Interviewer: The target is ribosomal RNA large subunit methyltransferase H from Thermodesulfobacteriales: MRFPVRLLLMAPGPLKFPFVSQGIDFYRVRVKPFLQFETLFPKVKATGSPEARKQKEAETLMKHIPSGSYVITLDEKGQILNSPQLSEFLGQLFTQRREIVVVAGGPDGLADKILRGADFRLSLSALTLNHEIALLVFCEALYRSLTILSGSPYHRP

The starting nanobody, numbered sequentially, is: QVQLQESGGGLVQPGGSLRLSCAASGFDLGFYQMSWVRQAPGKGLEVVSDINWFSSALYYADSVRGRFTISRDNAKNTLYLQMNSLKPEDTAVYYCAKIKFSDDGGLEWYRGPGTQVTVSS

Structure prediction before any mutation:
């Protein structure tokens, strides 16, 4: 099953952990049959206080959000969903929208103005996650959701 | 045609209650984060409350926390703001809104014409 959807995963770059980049590539290959999956990690010169850094990151990220896209933020104060719930949410979204942007923050999180502009705020875990680990977790959750939607069982041990 | 229409405002005494409604047409309001915002006389817009896709409140302004409750009924495509223990400081025009990203890297508002709430003796 393939959805007529472009999904952009975006966060402040550059990524530091090679294993995160490798993991994203691993899931990109697996997601590719289902939808157009793209990533963008713009380099951000963020200095000063945590709030100043968040504002600089937000300024850069917002310039890359296409007009008319459905925007999901990865945010620890957002809504936690289990895999069936996330699968159902994404399935409904994929029938209604052609352009989806998933935005994650840097080490300090996302600025309030990005969170307020989001269409949906998603929390990946009650645990605090490293900002690059969160990208990897999202990719796995996306792939799992796509296998549920397609009726293809995700790997059993 | 996308439209938002607020209602339920009026004149109320301090300590009173009002329930604001916002009827949406042309889109599924339950599919988006939605907001109530207000504009007091001579002041800018203040976000009062936000609600997420699963109808859980995400935010309340400090000035209204514990007194106001955001909710919605997706079957009626309607957003609500229950306002209890009203104070003169709550006097404002109240809007329901969808906040979105603009083409120029900022934010823009999609909102209705608003409903006046006046809290006075």
């Amino acid at each position: 099953m393939r959805f007529p959807v472009r999904l952009l995963l975006m966060a402040p770059g550059p990524l530091k952990f090679p294993f995160v980049s490798q993991g994203i590539d691993f899931y990109r290959v697996r997601v590719k049959p289902f939808l157009q999956f793209e990533t963008l990690f713009p380099k951000v010169k963020a200095t000063g206080s945590p709030e100043a850094r968040k504002q600089k990151e937000a300024e850069t990220l917002m310039k890359h959000i296409p007009s008319g896209s459905y925007v999901i933020t990865l945010d620890e104060k957002g809504q936690i969903l289990n895999s069936p719930q996330l699968s159902e949410f994404l399935g409904q979204l994929f029938t209604q929208r052609r352009e989806i942007v998933v935005v994650a923050g840097g080490p300090d999180g996302l600025a309030d103005k990005i969170l307020r502009g989001a269409d949906f705020r998603l929390s990946l875990s009650a645990l605090t996650l490293n900002h690059e680990i969160a990208l990897l977790v999202f990719c796995e959750a996306l792939y799992r959701s796509l296998t549920i939607l397609s009726g293809s069982p995700y790997h059993r041990p | 045609q996308v439209q938002l229409q607020e209602s339920g405002g009026g004149l109320v005494q301090p300590g009173g209650s009002l329930r604001l409604s916002c009827a949406a047409s042309g889109f599924d309001l339950g599919f988006y984060q939605m907001s109530w915002v207000r504009q007091a006389p001579g002041k800018g817009l203040e976000v009062v409350s936000d609600i997420n896709w699963f109808s859980s409140a995400l935010y309340y302004a400090d000035s209204v926390r514990g007194r106001f409750t955001i909710s919605r009924d997706n079957a009626k495509n309607t957003l609500y703001l229950q306002m209890n223990s009203l104070k003169p400081e709550d006097t404002a025009v109240y809007y329901c809104a969808k906040i979105k990203f603009s083409d120029d890297g900022g934010l823009e508002w999609y909102r209705g014409p608003g409903t006046q709430v006046t809290v006075s003796s």

Designer: All structures and effects on binding here are computed, not measured.

Interviewer: Binder Asn52 hydrogen-bonds to target Gln79, Phe101 contacts target Met62, Ile65, Val71, Ile114 and Gly117, and Gly105 grazes that methionine. Is p.Asn52Tyr + p.Phe101Ile + p.Gly105Phe expected to enhance or reduce affinity?

Designer: It is expected to reduce it. Tyr52 reaches target Arg121 and Phe105 reaches target Lys63, but Ile101 loses target Ile65 and Val71. No single replacement can be blamed.

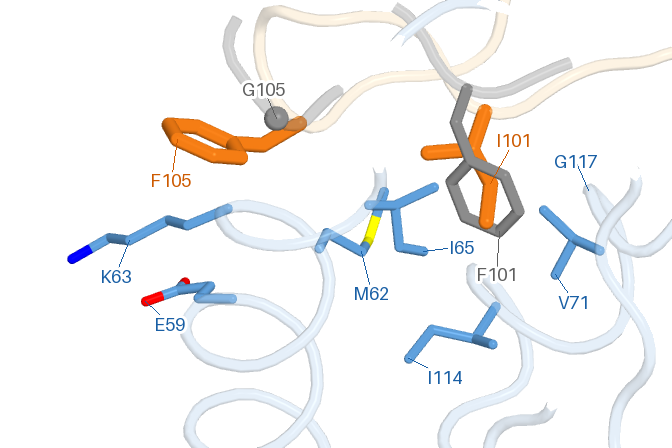
Replacements p.Phe101Ile + p.Gly105Phe (old side chains gray, new orange) near target Met62, Lys63 and Ile114 (blue). Here and below, any dashes link polar atoms that lie close in one sampled model; the discussion ignores those that don't recur across predictions.

Interviewer: In CDR1, Gln33 hydrogen-bonds to the target backbone at Leu115, Arg116, Ala118 and Asp119. Your verdict on p.Gln33Tyr: tighter, looser or the same?

Designer: Far looser, by prediction. Tyrosine cannot be placed reliably; its ring probably cannot reproduce the amide's bonds.

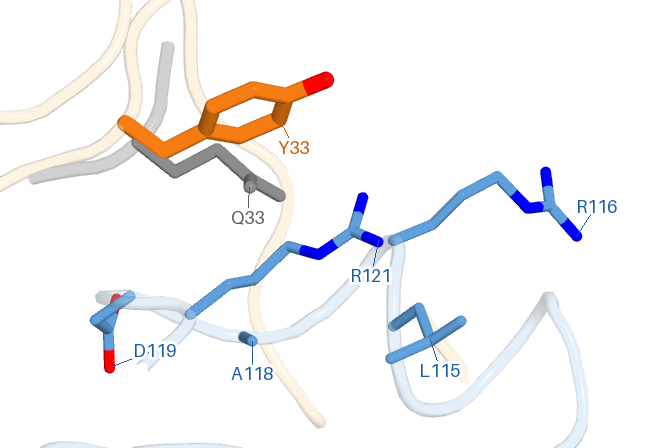
Replacement p.Gln33Tyr near target Leu115, Arg116 and Ala118.

Interviewer: In CDR3, Leu107 rests against target Met62 and Lys113. Does p.Leu107Tyr bind more tightly than the parent?

Designer: No, predicted binding is weaker. The pose is uncertain, so crowding by the larger ring is only a guess.

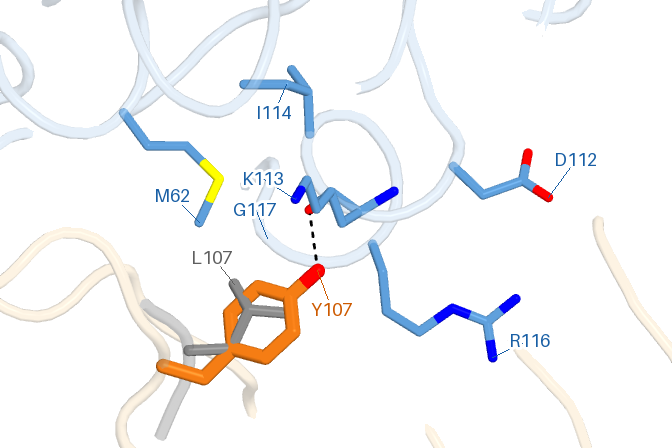
Replacement p.Leu107Tyr near target Met62 and Lys113.

Interviewer: Binder Gly105 only brushes target Met62. Should p.Gly105Asp raise or lower affinity?

Designer: Lower affinity is expected. No dependable pose emerges, though the loop may need glycine's flexibility.

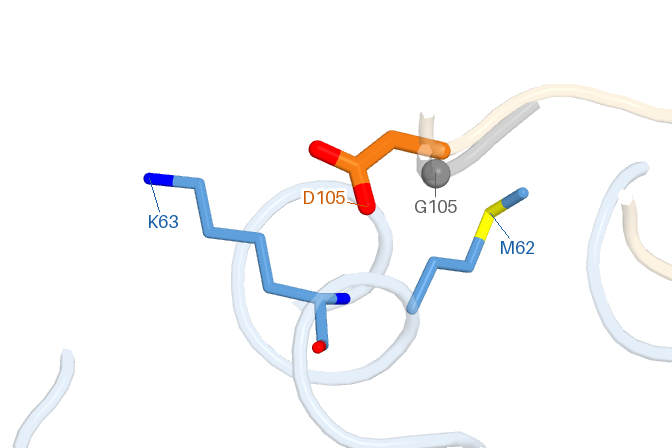
Replacement p.Gly105Asp near target Met62 and Lys63.

Interviewer: Binder Phe31 lies against target Tyr70, Gln92, Leu93 and Gln96, Gln33 holds the target backbone, and Asp103 hydrogen-bonds to target Ser67. Your verdict on p.Phe31Ser + p.Gln33Arg + p.Asp103Asn?

Designer: Much looser in the prediction, with none of the three placed reliably. Losing glutamine's bonds plausibly contributes.

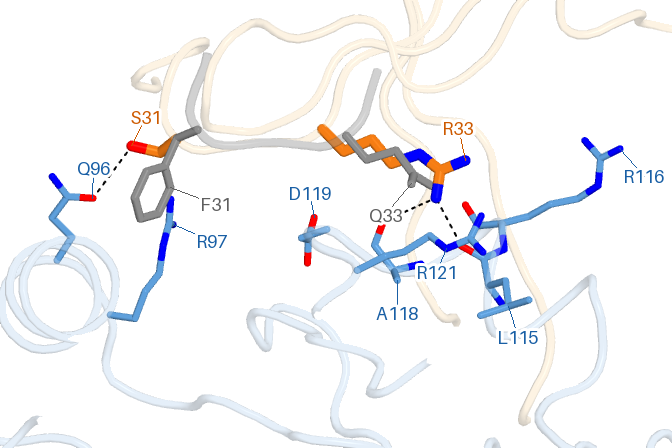
Replacements p.Phe31Ser + p.Gln33Arg near target Gln96, Arg116 and Asp119.

Interviewer: Binder Gln33, Asn52 and Asp103 bond to the target's backbone, Gln79 and Ser67, respectively. Does p.Gln33Glu + p.Asn52Thr + p.Asp103Thr bind more tightly than the parent?

Designer: No, computed binding is far weaker, and the geometry is unclear. One possible cause is that glutamate's carboxylate cannot donate hydrogen bonds to backbone carbonyls.

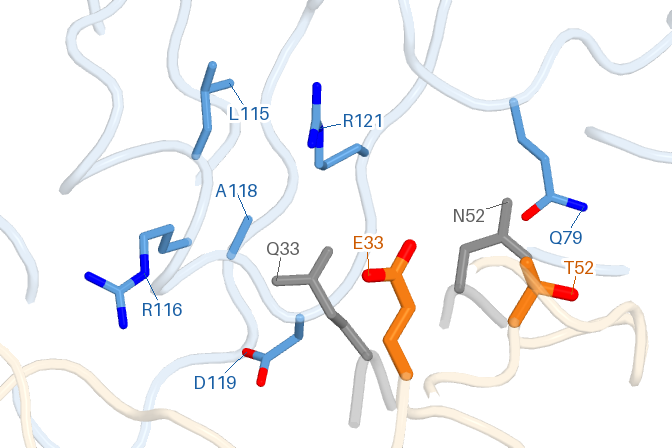
Replacements p.Gln33Glu + p.Asn52Thr near target Gln79, Leu115 and Ala118.

Interviewer: In CDR2, Leu58 skims target Lys77 and Arg121. Is p.Leu58Arg expected to enhance or reduce affinity?

Designer: It is expected to enhance it, and this design becomes the parent. Arg58 makes no lasting contact, but binder Asn52, Ala57 and Tyr59 gain contacts with target Arg121, Gln79 and Lys77, respectively. The benefit seems indirect, perhaps through a resettled loop.

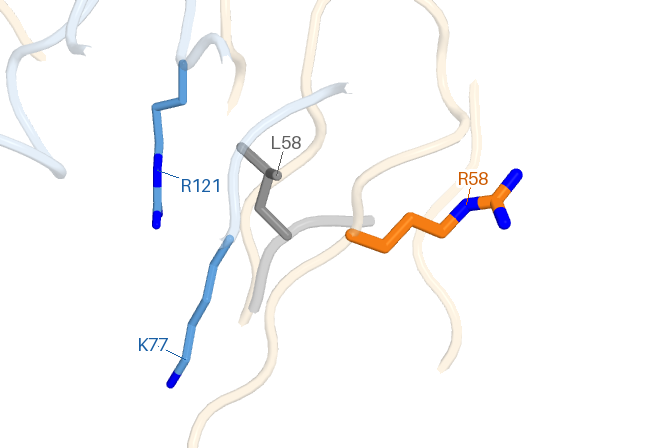
Replacement p.Leu58Arg near target Lys77 and Arg121.

Interviewer: Binder Phe31 leans on target Tyr70, Gln92, Leu93 and Gln96. Is p.Phe31Leu tighter, looser or the same?

Designer: Looser, as modelled. Leucine keeps a backbone hydrogen bond to target Tyr70 but loses the ring's packing, which probably matters in this parent.

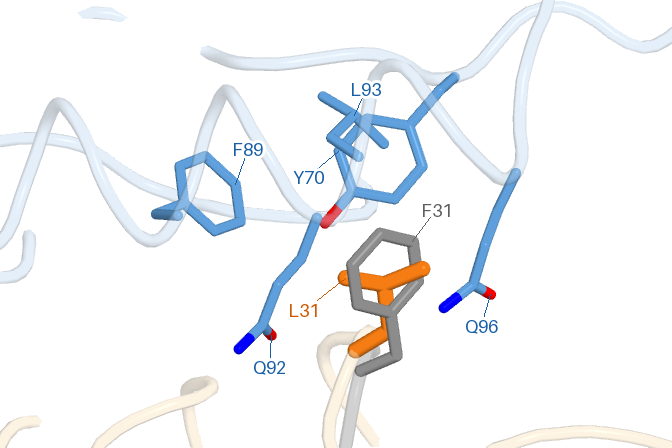
Replacement p.Phe31Leu near target Tyr70, Leu93 and Gln96.

Interviewer: Besides bonding to the target backbone, binder Gln33 now touches target Asp119 and Arg121. Does p.Gln33Pro bind more tightly than the parent?

Designer: No, predicted binding is weaker. Proline touches only target Asp119, and binder Val47 and Asp50 lose hold of target Arg116. Its inability to donate hydrogen bonds likely unsettles the area.

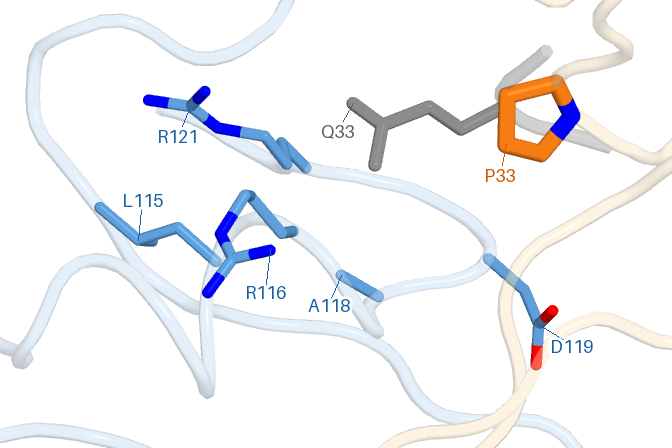
Replacement p.Gln33Pro near target Arg116 and Asp119.

Interviewer: In CDR2, Phe54 sits against target Gln79 and Leu81. Should p.Phe54Asp enhance or reduce affinity?

Designer: A reduction is expected. Aspartate hydrogen-bonds to target Gln79 but leaves Leu81, apparently a poor exchange for hydrophobic contact.

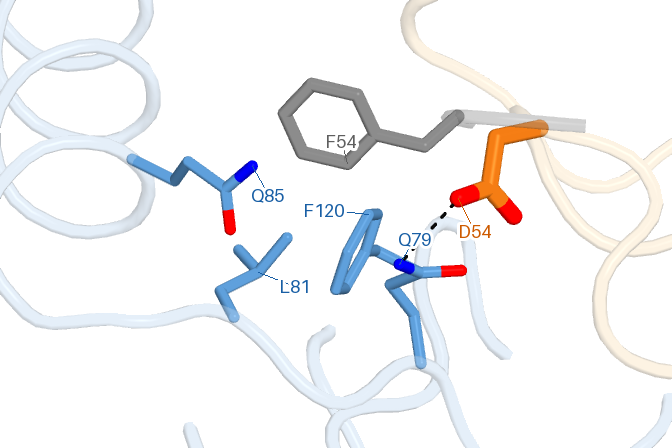
Replacement p.Phe54Asp near target Gln79 and Leu81.

Interviewer: Binder Phe31 covers the target's Tyr70 patch, Trp53 meets target Phe89 and Phe120, and Ile99 meets target Arg116. Your verdict on p.Phe31Leu + p.Trp53Pro + p.Ile99Leu?

Designer: Far tighter, by prediction, making this the parent. Leu31 contacts target Phe89 and Gln96, Pro53 keeps target Phe120, and Leu99 adds target Gly117. Binder Phe54 also reaches target Phe89, perhaps using room that tryptophan vacates. Since p.Phe31Leu alone is unfavorable, the gain presumably needs one or both companions.

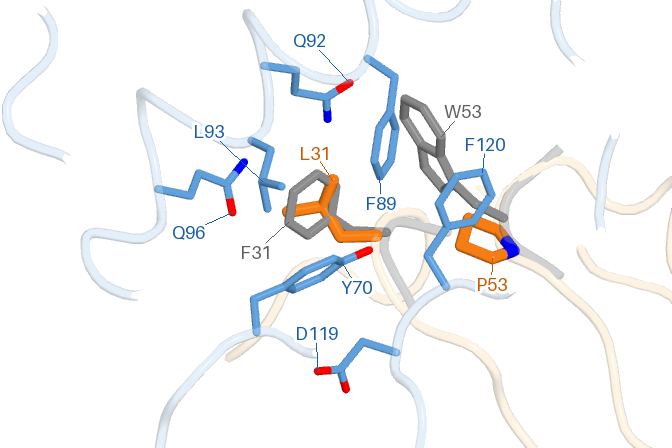
Replacements p.Phe31Leu + p.Trp53Pro near target Phe89, Gln96 and Phe120.

Interviewer: In CDR3, Lys98 forms a salt bridge with target Asp119. Does p.Lys98Phe bind more tightly than the parent?

Designer: No, modelled binding is much weaker. Phenylalanine finds no stable partner, and several contacts elsewhere disappear. The missing charge pair is the likely cause.

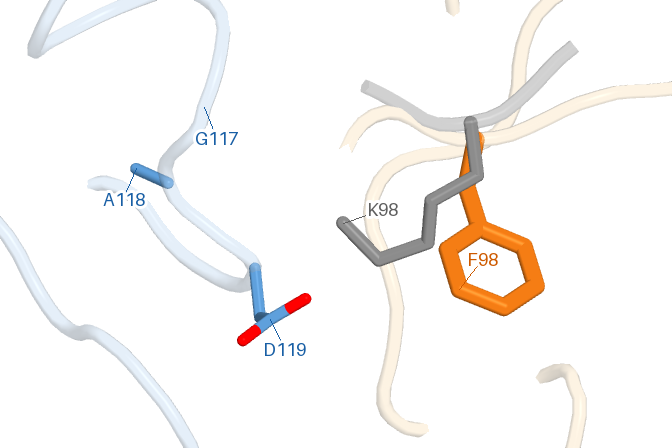
Replacement p.Lys98Phe near target Asp119.

Interviewer: Binder Asp28 grazes target Gln96, Gly106 grazes target Met62, and Leu107 contacts target Met62 and Lys113. Should p.Asp28Tyr + p.Gly106Tyr + p.Leu107Tyr raise or lower affinity?

Designer: A large drop is expected. The tyrosines keep similar contacts, and binder Asp103 loses packing against target Ser67, which hardly explains the size. Tyr107, unfavorable alone earlier, may contribute.

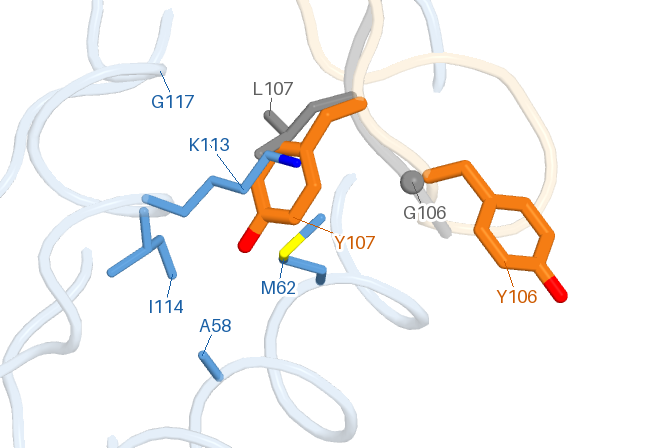
Replacements p.Gly106Tyr + p.Leu107Tyr near target Met62 and Lys113.

Interviewer: Binder Phe54 contacts target Gln79, Leu81, Phe89 and Phe120, Ala57 bonds through its backbone to that glutamine, and Gly106 skims target Met62. Your verdict on p.Phe54Ile + p.Ala57Tyr + p.Gly106Leu?

Designer: Predicted to be looser. Ile54 keeps the hydrophobic partners and Leu106 stays marginal, but the grip on target Gln79 fades, and binder Tyr59 loses target Lys77 and Arg121. A disturbed CDR2 may be responsible.

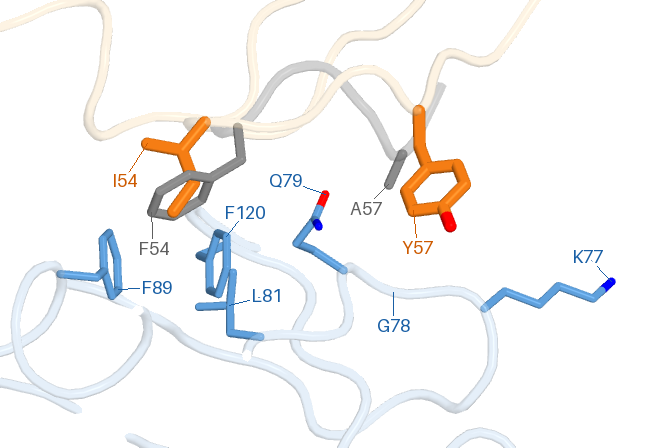
Replacements p.Phe54Ile + p.Ala57Tyr near target Gln79, Leu81 and Phe89.

Interviewer: Binder Asp28 brushes target Gln96, Ala57 holds target Gln79, and Arg58 has no regular partner. Does p.Asp28Thr + p.Ala57Ser + p.Arg58Thr bind more tightly than the parent?

Designer: No, predicted binding is essentially unchanged, so the parent stays. Thr28 hydrogen-bonds to target Gln96, while binder Ser57 and Tyr59 lose contacts. Gains and losses may cancel.

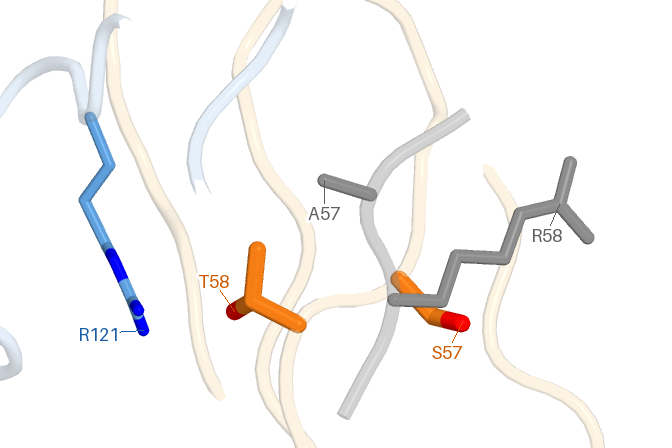
Replacements p.Ala57Ser + p.Arg58Thr near target Arg121, with the old binder overlaid on the new pose.

Interviewer: Binder Ala57 touches target Gln79, Phe101 covers the patch around target Ile65, and Ser102 grazes target Ser67. Is p.Ala57Val + p.Phe101Ile + p.Ser102Ala expected to enhance or reduce affinity?

Designer: Neither is expected, and the parent stays. Val57 adds target Gly78, Ala102 remains peripheral, and Ile101 here keeps all of phenylalanine's partners, suggesting that an aromatic ring is not essential.

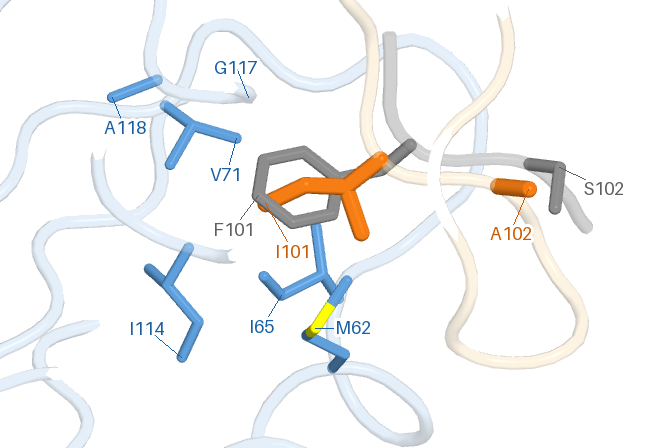
Replacements p.Phe101Ile + p.Ser102Ala near target Met62, Ile65 and Val71.

Interviewer: Binder Leu31 contacts target Phe89 and Gln96, Pro53 meets target Phe120, and Ser56 hydrogen-bonds to target Gln79. Your verdict on p.Leu31Phe + p.Pro53His + p.Ser56Asn?

Designer: Far looser, as computed. Asn56 keeps the bond, and Phe31 and His53 both touch target Phe89, which binder Phe54 loses. The larger rings may displace it, though their effects are not isolated.

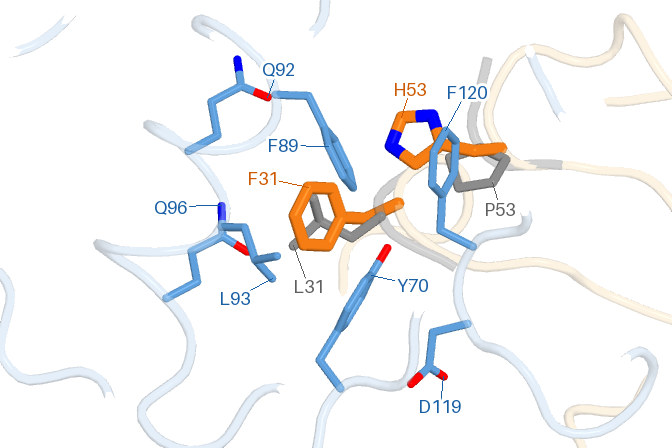
Replacements p.Leu31Phe + p.Pro53His near target Tyr70, Phe89 and Phe120.

Interviewer: Binder Asn52 touches target Phe120 and hydrogen-bonds to the backbone of target Arg121. Does p.Asn52Met bind more tightly than the parent?

Designer: No, predicted binding is weaker. Methionine touches that arginine without bonding, binder Gln33 loses bonds to target Leu115 and Ala118, and binder Asp50 loses its salt bridge. A short polar side chain probably fits this network better.

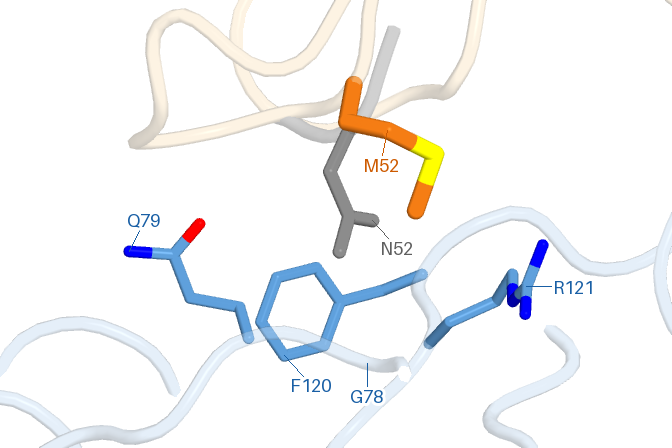
Replacement p.Asn52Met near target Phe120 and Arg121.

Interviewer: Which design is best overall?

Designer: The one carrying p.Phe31Leu + p.Trp53Pro + p.Leu58Arg + p.Ile99Leu, with a confidently modelled interface and far better predicted binding than the start: QVQLQESGGGLVQPGGSLRLSCAASGFDLGLYQMSWVRQAPGKGLEVVSDINPFSSARYYADSVRGRFTISRDNAKNTLYLQMNSLKPEDTAVYYCAKLKFSDDGGLEWYRGPGTQVTVSS

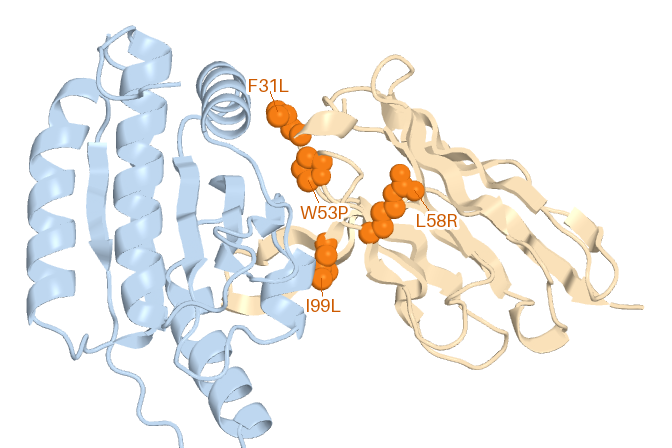
The final complex, with the target pale blue, the binder pale orange and the replaced side chains as orange spheres.

Interviewer: What does this target want from a binder?

Designer: The predictions favor a polar core: amides at binder positions 33 and 52 to bond with the target backbone, Lys98 opposite target Asp119, and Asp50 opposite target Arg116.

Around it they favor hydrophobic packing, with Phe54 on target Leu81, Phe89 and Phe120, phenylalanine or possibly isoleucine at 101, and Leu107 by target Met62. Binder Leu31, Pro53 and Leu99 are favored as a set, and Arg58 appears to help its neighbors engage.

They argue against replacing binder Gln33, removing the charge at 98, or putting aspartate at 54 or 105, methionine at 52 or tyrosine at 107.